User: The target is the Por secretion system C-terminal sorting domain-containing protein from Prolixibacteraceae.

Target sequence: MMYEAPFKSVLIVSPNPTSGETTVSIEPEVTKDEFLKSTSTETTLDENTEWDIEVYDNMQSLKLKKQKLKGKSTRIGTQSWKEGVYMVRVKYNGEILTGKLIVK

Starting minibinder: SPSLAEKALNIMEKNGFPKFSFRMIYRILWELTGDDKEVYESLRKINPKAAKEFMRKKDSIKSDVNLKEMVKKIVEVVRKYL

In silico complex, binder last:
């Protein structure tokens, strides 16, 4: 049976809070029941799918933009950023994924 | 009796982490045990193909600092309720 990707993608930002570098990752997400029933061992969605990331500060000003990323993660350096809450916005595979990043 | 993997998954479901990636559960089990064989045997009871995948990818799983940070809070919760 061919692998089927029954999973939605999840945005992971870690470390969070960060005082410097953090990683934004896209991972397929499963429940316990889906894991127990899975006939597939593939843990990575298509790594050639391009994705974009934007990070906005609390004034909604763009702090970072990367486009046409491949793979499942990217690193973000926040060393020069003011402390505060930032909004991470990722476009991946037709989905908009959002999360908060806390810079200390 | 339930394997460590099954216990961890149950605790996660009950404590606000009902969803996870395959790489997340591999790293969580490795954080709990520090032992590749224990992770493998724990997974084999409930998902033998995942157990084999862990063994193929274990060096990447163990060396991924971002994955470690990603699961840190989950590991703390699982340890609390084991």
């Amino acid at each position: 049976m061919m692998y089927e990707a029954p999973f939605k993608s999840v945005l992971i930002v870690s470390p969070n809070p960060t005082s410097g570098e953090t990683t934004v990752s896209i991972e397929p997400e499963v429940t316990k029941d889906e894991f127990l029933k899975s006939t597939s061992t593939e843990t990575t969605l298509d790594e050639n799918t391009e994705w974009d990331i934007e990070v906005y500060d609390n004034m909604q000003s763009l702090k970072l933009k990367k486009q046409k990323l491949k793979g499942k993660s990217t690193r973000i350096g926040t060393q020069s950023w003011k402390e505060g809450v930032y909004m991470v916005r990722v476009k991946y595979n037709g989905e908009i994924l959002t999360g908060k990043l806390i810079v200390k | 009796s339930p394997s460590l993997a099954e216990k961890a998954l149950n605790i996660m479901e009950k404590n606000g982490f009902p969803k996870f990636s395959f790489r997340m559960i591999y790293r969580i089990l490795w954080e709990l045990t520090g032992d590749d064989k224990e992770v493998y045997e724990s997974l084999r009871k409930i998902n033998p193909k995942a157990a084999k995948e862990f063994m193929r990818k274990k060096d990447s799983i163990k060396s991924d600092v971002n994955l470690k940070e990603m699961v840190k809070k989950i590991v703390e919760v699982v340890r609390k309720y084991l």

Model: All structures and binding effects here come from computation rather than measurement.

User: Binder I61 has no stable contact with the target. What does I61V do?

Model: Predicted affinity increases, and this variant becomes the reference. V61 makes no stable contact either. Elsewhere, binder S21 and R23 gain hydrogen bonds to target E27, and binder S60 gains one to target S14, though R23 loses its salt bridge. The effect is presumably indirect.

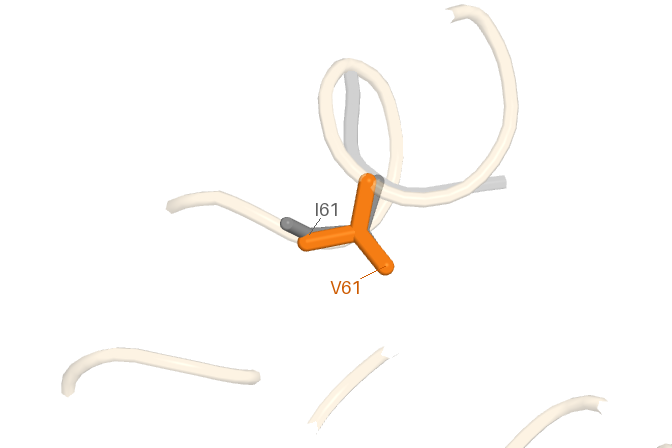
I61V, with the old binder laid onto the new pose, the old side chain gray and the new orange; target residues, blue in these views, are too distant to appear. Each close-up shows one of several predicted models, with close polar atoms joined by dashes; only those that persist from model to model count as bonds in the text.

User: What about S21V, F22H, E69W and M70V? On the target, S21 hydrogen-bonds to E27, F22 packs against V30 and F35, E69 pairs with K100, and M70 touches V10.

Model: The predicted loss is large. No reliable pose emerges, so the new contacts are unknown and no single mutation can be blamed.

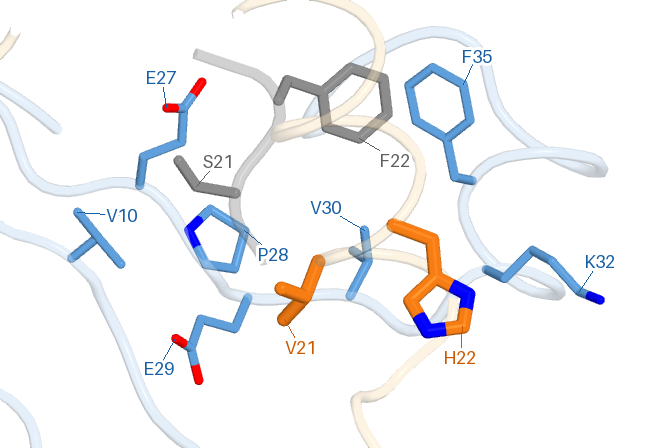
F22H and S21V laid onto the reference pose, near target E27, V30 and F35.

User: Binder I46 lies against target F35 and L36, and binder M70 against target V10. How do I46L and M70S fare?

Model: The pair is computed to be unfavorable. L46 keeps only L36, S70 has no lasting contact, and the hydrogen bonds gained with I61V disappear. Reduced hydrophobic packing at either site could be responsible.

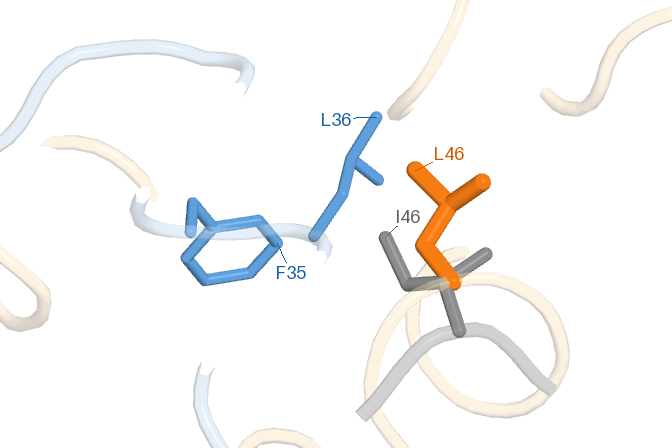
I46L beside target F35 and L36.

User: Binder D64 touches target V13 and hydrogen-bonds to its backbone. And D64H?

Model: Predicted affinity decreases. H64 keeps that bond and also reaches target I12 and S14, but binder S63 loses its hydrogen bonds to target S14 and N16, and binder S21 its bond to target E27. The ring may displace its neighbor from the target strand.

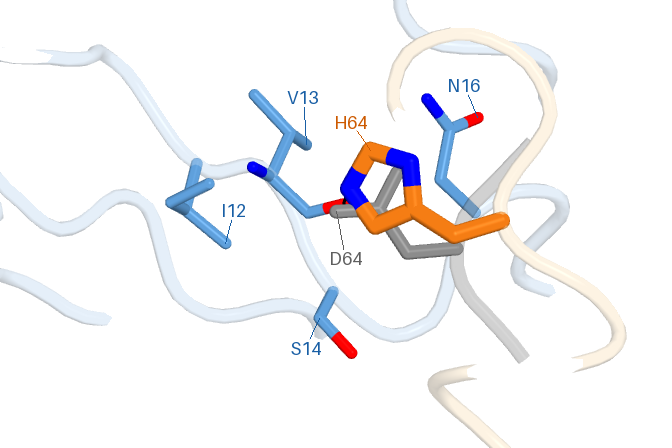
D64H beside target I12, V13, S14 and N16.

User: What happens with S21Y and F22Y, where the serine contacts target V10 and E27, and the phenylalanine target V30 and F35?

Model: They are predicted to destabilize the complex severely. The variant has no dependable pose. Tyrosine may crowd position 21 or bring a hydroxyl into the nonpolar contact at 22.

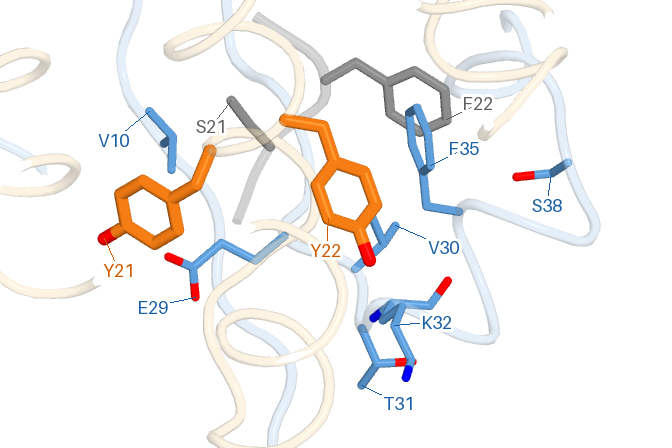
F22Y and S21Y laid onto the reference pose, near target V10, V30 and F35.

User: Consider P18L, Y26L, D64Q and N66H. P18 grazes target V30 to K32, Y26 has no stable contact, and D64 and N66 hydrogen-bond to the backbone of target V13 and K100, respectively.

Model: This gives a large predicted loss. The pose shifts: Q64 lets go, H66 only brushes target T23 and S25, L18 grazes target V30, and L26 stays uninvolved. Losing both backbone bonds plausibly contributes.

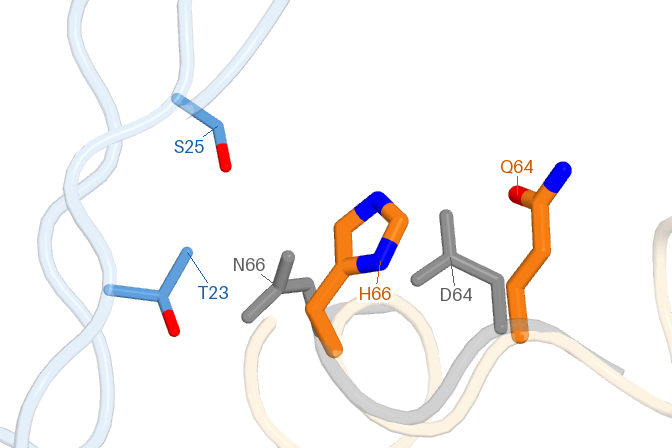
N66H and D64Q, with the old binder laid onto the new pose, near target T23 and S25.

User: Neither binder K37 nor E53 holds a stable contact in the reference. What do K37E and E53D do?

Model: Together they bring a predicted gain and form the new reference. D53 packs against and hydrogen-bonds to target T41, binder R23 regains its salt bridge to target E27, and E37 makes no stable contact. The shorter acid may suit the threonine, but its share cannot be separated from that of K37E.

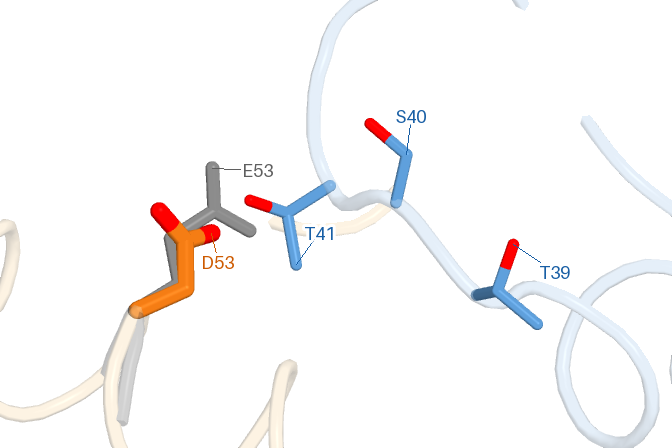
E53D beside target T39, S40 and T41.

User: How about S21L, R23M, I25A and M70Q? S21 and R23 both bond to target E27, I25 rests on target F35, and M70 on target V10.

Model: Predicted affinity decreases sharply. In a shifted pose, L21 touches target I12 and E29, A25 still meets F35, and M23 and Q70 lose contact. Removing both polar partners of E27 is one likely cause.

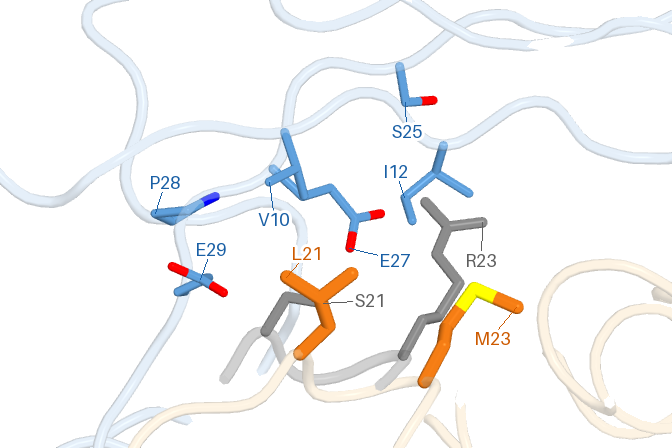
S21L and R23M near target I12, E27 and E29.

User: Binder S63 hydrogen-bonds to target S14 and N16, while binder N66 packs against target G99 and K100 and bonds to the K100 backbone. What of S63N with N66A?

Model: The combination is computed to be strongly unfavorable. Neither new residue holds a contact, and distant binder E13 loses its packing against target K32. These short polar side chains probably help seat the whole binder.

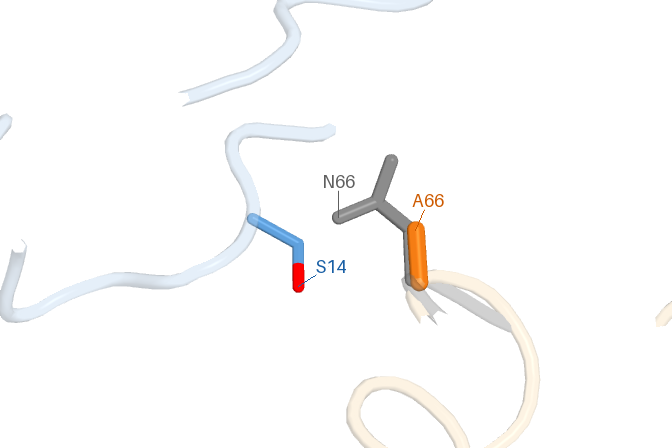
N66A, with the old binder laid onto the new pose, near target S14.

User: And N66M alone, replacing that same partner of target G99 and K100?

Model: It is predicted to destabilize the complex greatly. M66 moves to target N16, and binder S21 loses its hold on target V10 and E27. Methionine, like alanine, cannot reproduce the amide's hydrogen bonding, and histidine has a different shape, which suggests a specific need for asparagine.

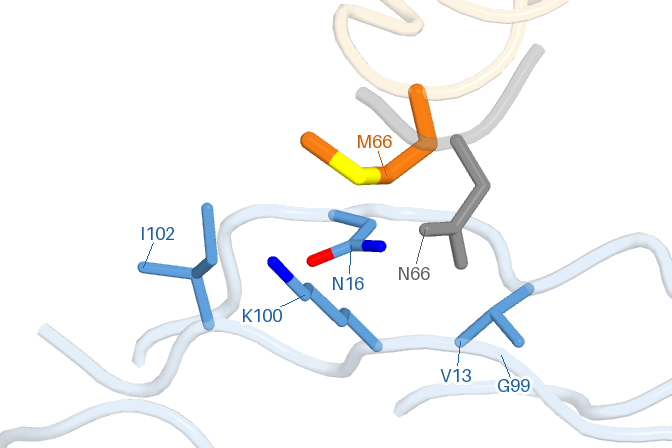
N66M among target N16, G99 and K100.

User: Take N10H, F20H, S21N and D53V. N10 hydrogen-bonds to target K32, F20 packs against target V30, T31, K32 and F35, S21 bonds to target E27, and D53 to target T41.

Model: A large predicted loss follows. H10 hardly reaches K32, N21 bonds to the backbone of target E27 and P28, and V53 moves to target E42. H20 keeps a backbone bond to V30 but none of the packing, perhaps because histidine is too polar for this patch.

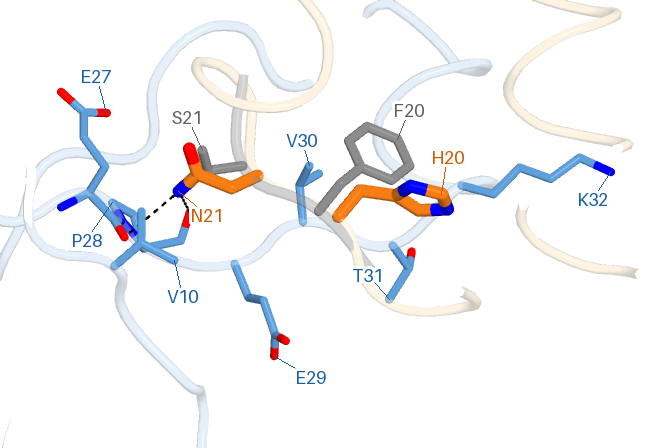
S21N and F20H beside target E27 through K32.

User: What about L9Y, S21P, K49S and V65I? On the target, L9 touches K32 and F35, S21 bonds to E27, K49 bonds to T39, and V65 packs against I102.

Model: Predicted affinity falls steeply. Y9 adds target T31, but P21 loses the E27 hydrogen bond, and S49 and I65 keep backbone bonds while losing packing. Binder E13 also loses its salt bridge to target K32, possibly crowded out by the tyrosine.

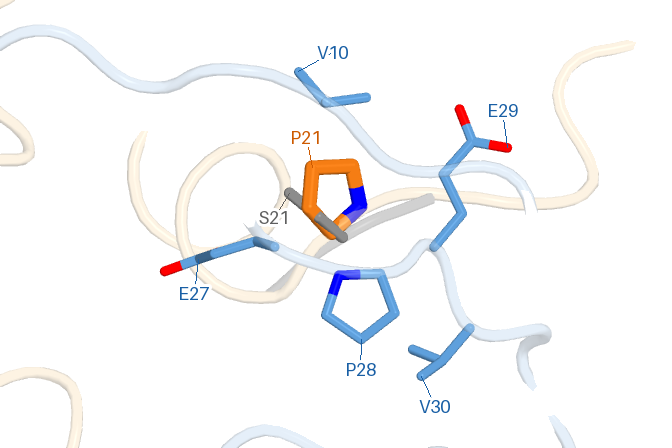
S21P near target V10, E27 and E29.

User: Binder S60 only skims target S14. How does S60D compare?

Model: It is computed to be unfavorable. D60 packs against S14 and hydrogen-bonds to it, so the contacts do not explain the result. Drawing a charge out of water might cost more than the bond returns.

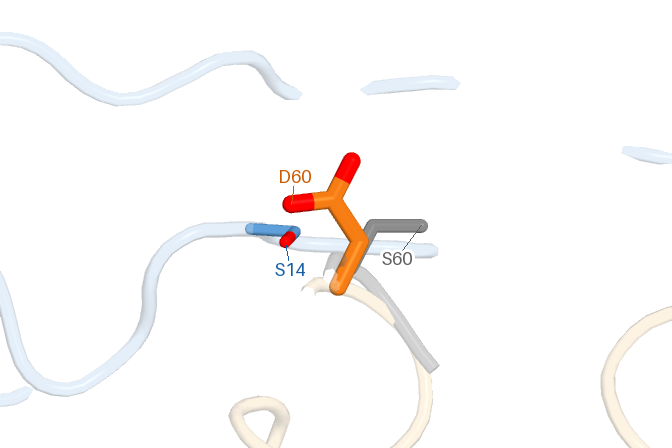
S60D beside target S14.

User: Binder L9 sits against target K32 and F35. What does L9K do?

Model: The mutation causes a large predicted loss. K9 touches only K32, and binder N47 also loses its packing against F35. Lysine likely covers the aromatic ring poorly while placing one positive charge beside another.

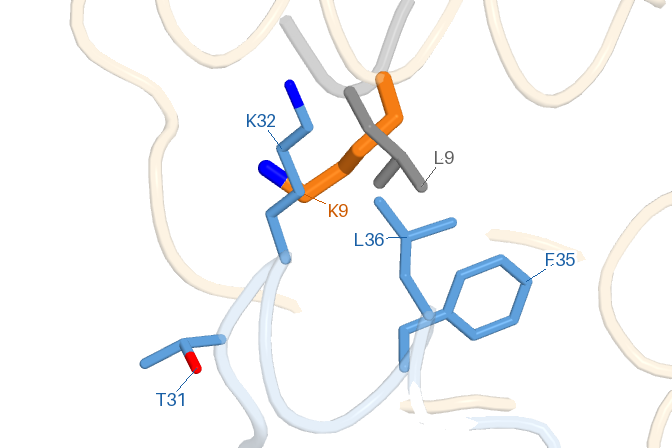
L9K near target K32, F35 and L36.

User: What about K72S, I74P, E76K and Y81L? All lie in the binder's fifth helix, without stable target contacts.

Model: Predicted affinity increases, making this variant the reference. None of the new residues engages the target, so contacts offer no explanation. Proline usually disturbs a helix, and the result does not show that it helps on its own.

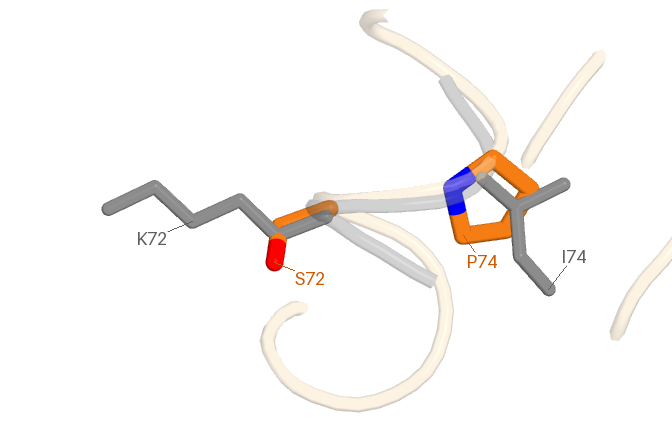
K72S and I74P, with no target residue near enough to draw.

User: Consider E13Y, F22Q, D53S and V65S. On the target, E13 pairs with K32 but lies near acidic D33, F22 packs against V30, F35 and T41, D53 touches T41, and V65 contacts N16 and I102.

Model: The set is predicted to destabilize the complex substantially. The pose changes, with Y13 and Q22 bonding to the backbone of target V30 and T41, respectively. S53 scarcely touches the target and S65 detaches. The new bonds apparently cannot replace a salt bridge and nonpolar packing.

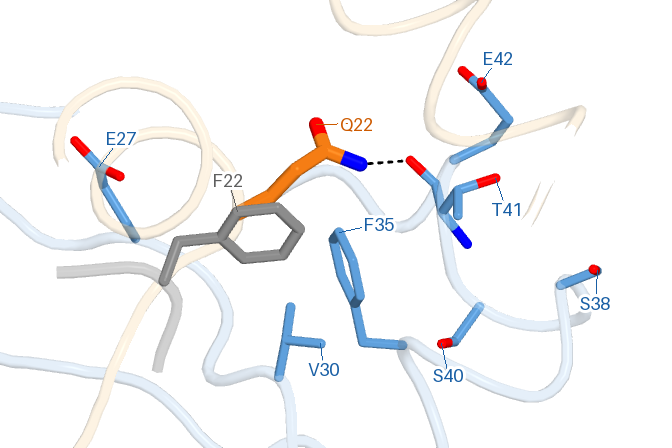
F22Q near target V30, F35 and T41.

User: Binder E69 forms a salt bridge with target K100. And E69M?

Model: The result is a predicted loss. M69 makes no lasting contact, so the charge pair was probably what made this position useful.

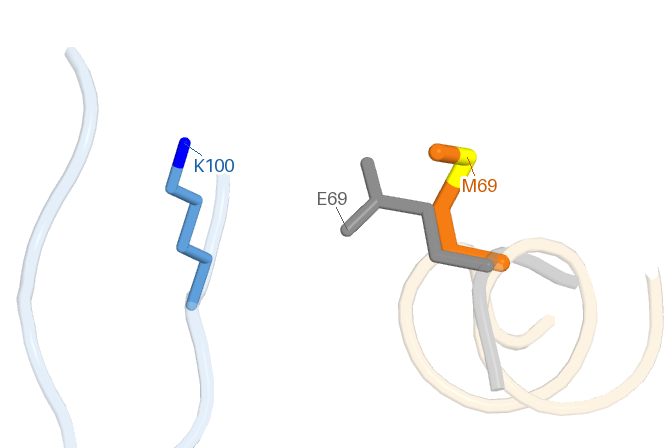
E69M near target K100.

User: Which design is best overall, and what does this target want?

Model: The best carries I61V, K37E, E53D, K72S, I74P, E76K and Y81L, with a confidently modelled interface and a large predicted gain over the start.

Its sequence: SPSLAEKALNIMEKNGFPKFSFRMIYRILWELTGDDEEVYESLRKINPKAAKDFMRKKDSVKSDVNLKEMVSKPVKVVRKLL

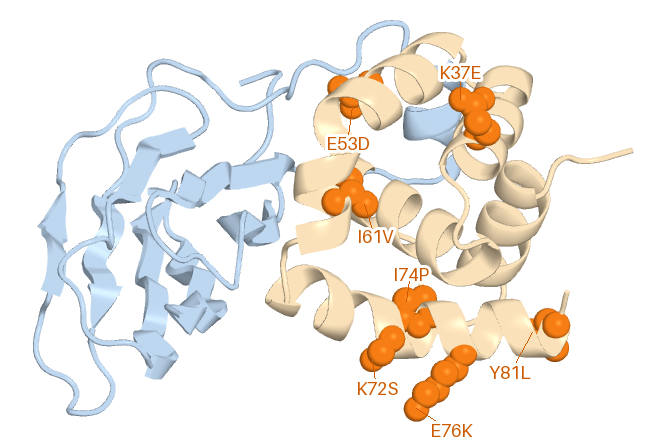
The final complex, with the target pale blue, the binder pale orange and the changed side chains as orange spheres.

The predictions favor hydrophobic cover for target F35 from binder L9, F20, F22, I25, L43, I46 and A50. They also favor complementary charges, with binder E13, R23 and E69 facing target K32, E27 and K100. Short polar side chains suit binder S21 at target E27, D53 at target T41, and S63, D64 and N66 along target V13 to N16 and K100. Nearby, nonpolar binder V65 and M70 meet target I102 and V10.

Single mutations support keeping L9, D64, N66 and E69 and avoiding aspartate at binder position 60; evidence for the other contact positions comes from combined mutations or the modelled structure alone. The predictions disfavor polar replacements around target F35 and bulkier substitutes for the short hydrogen-bonding residues, even when they add contacts.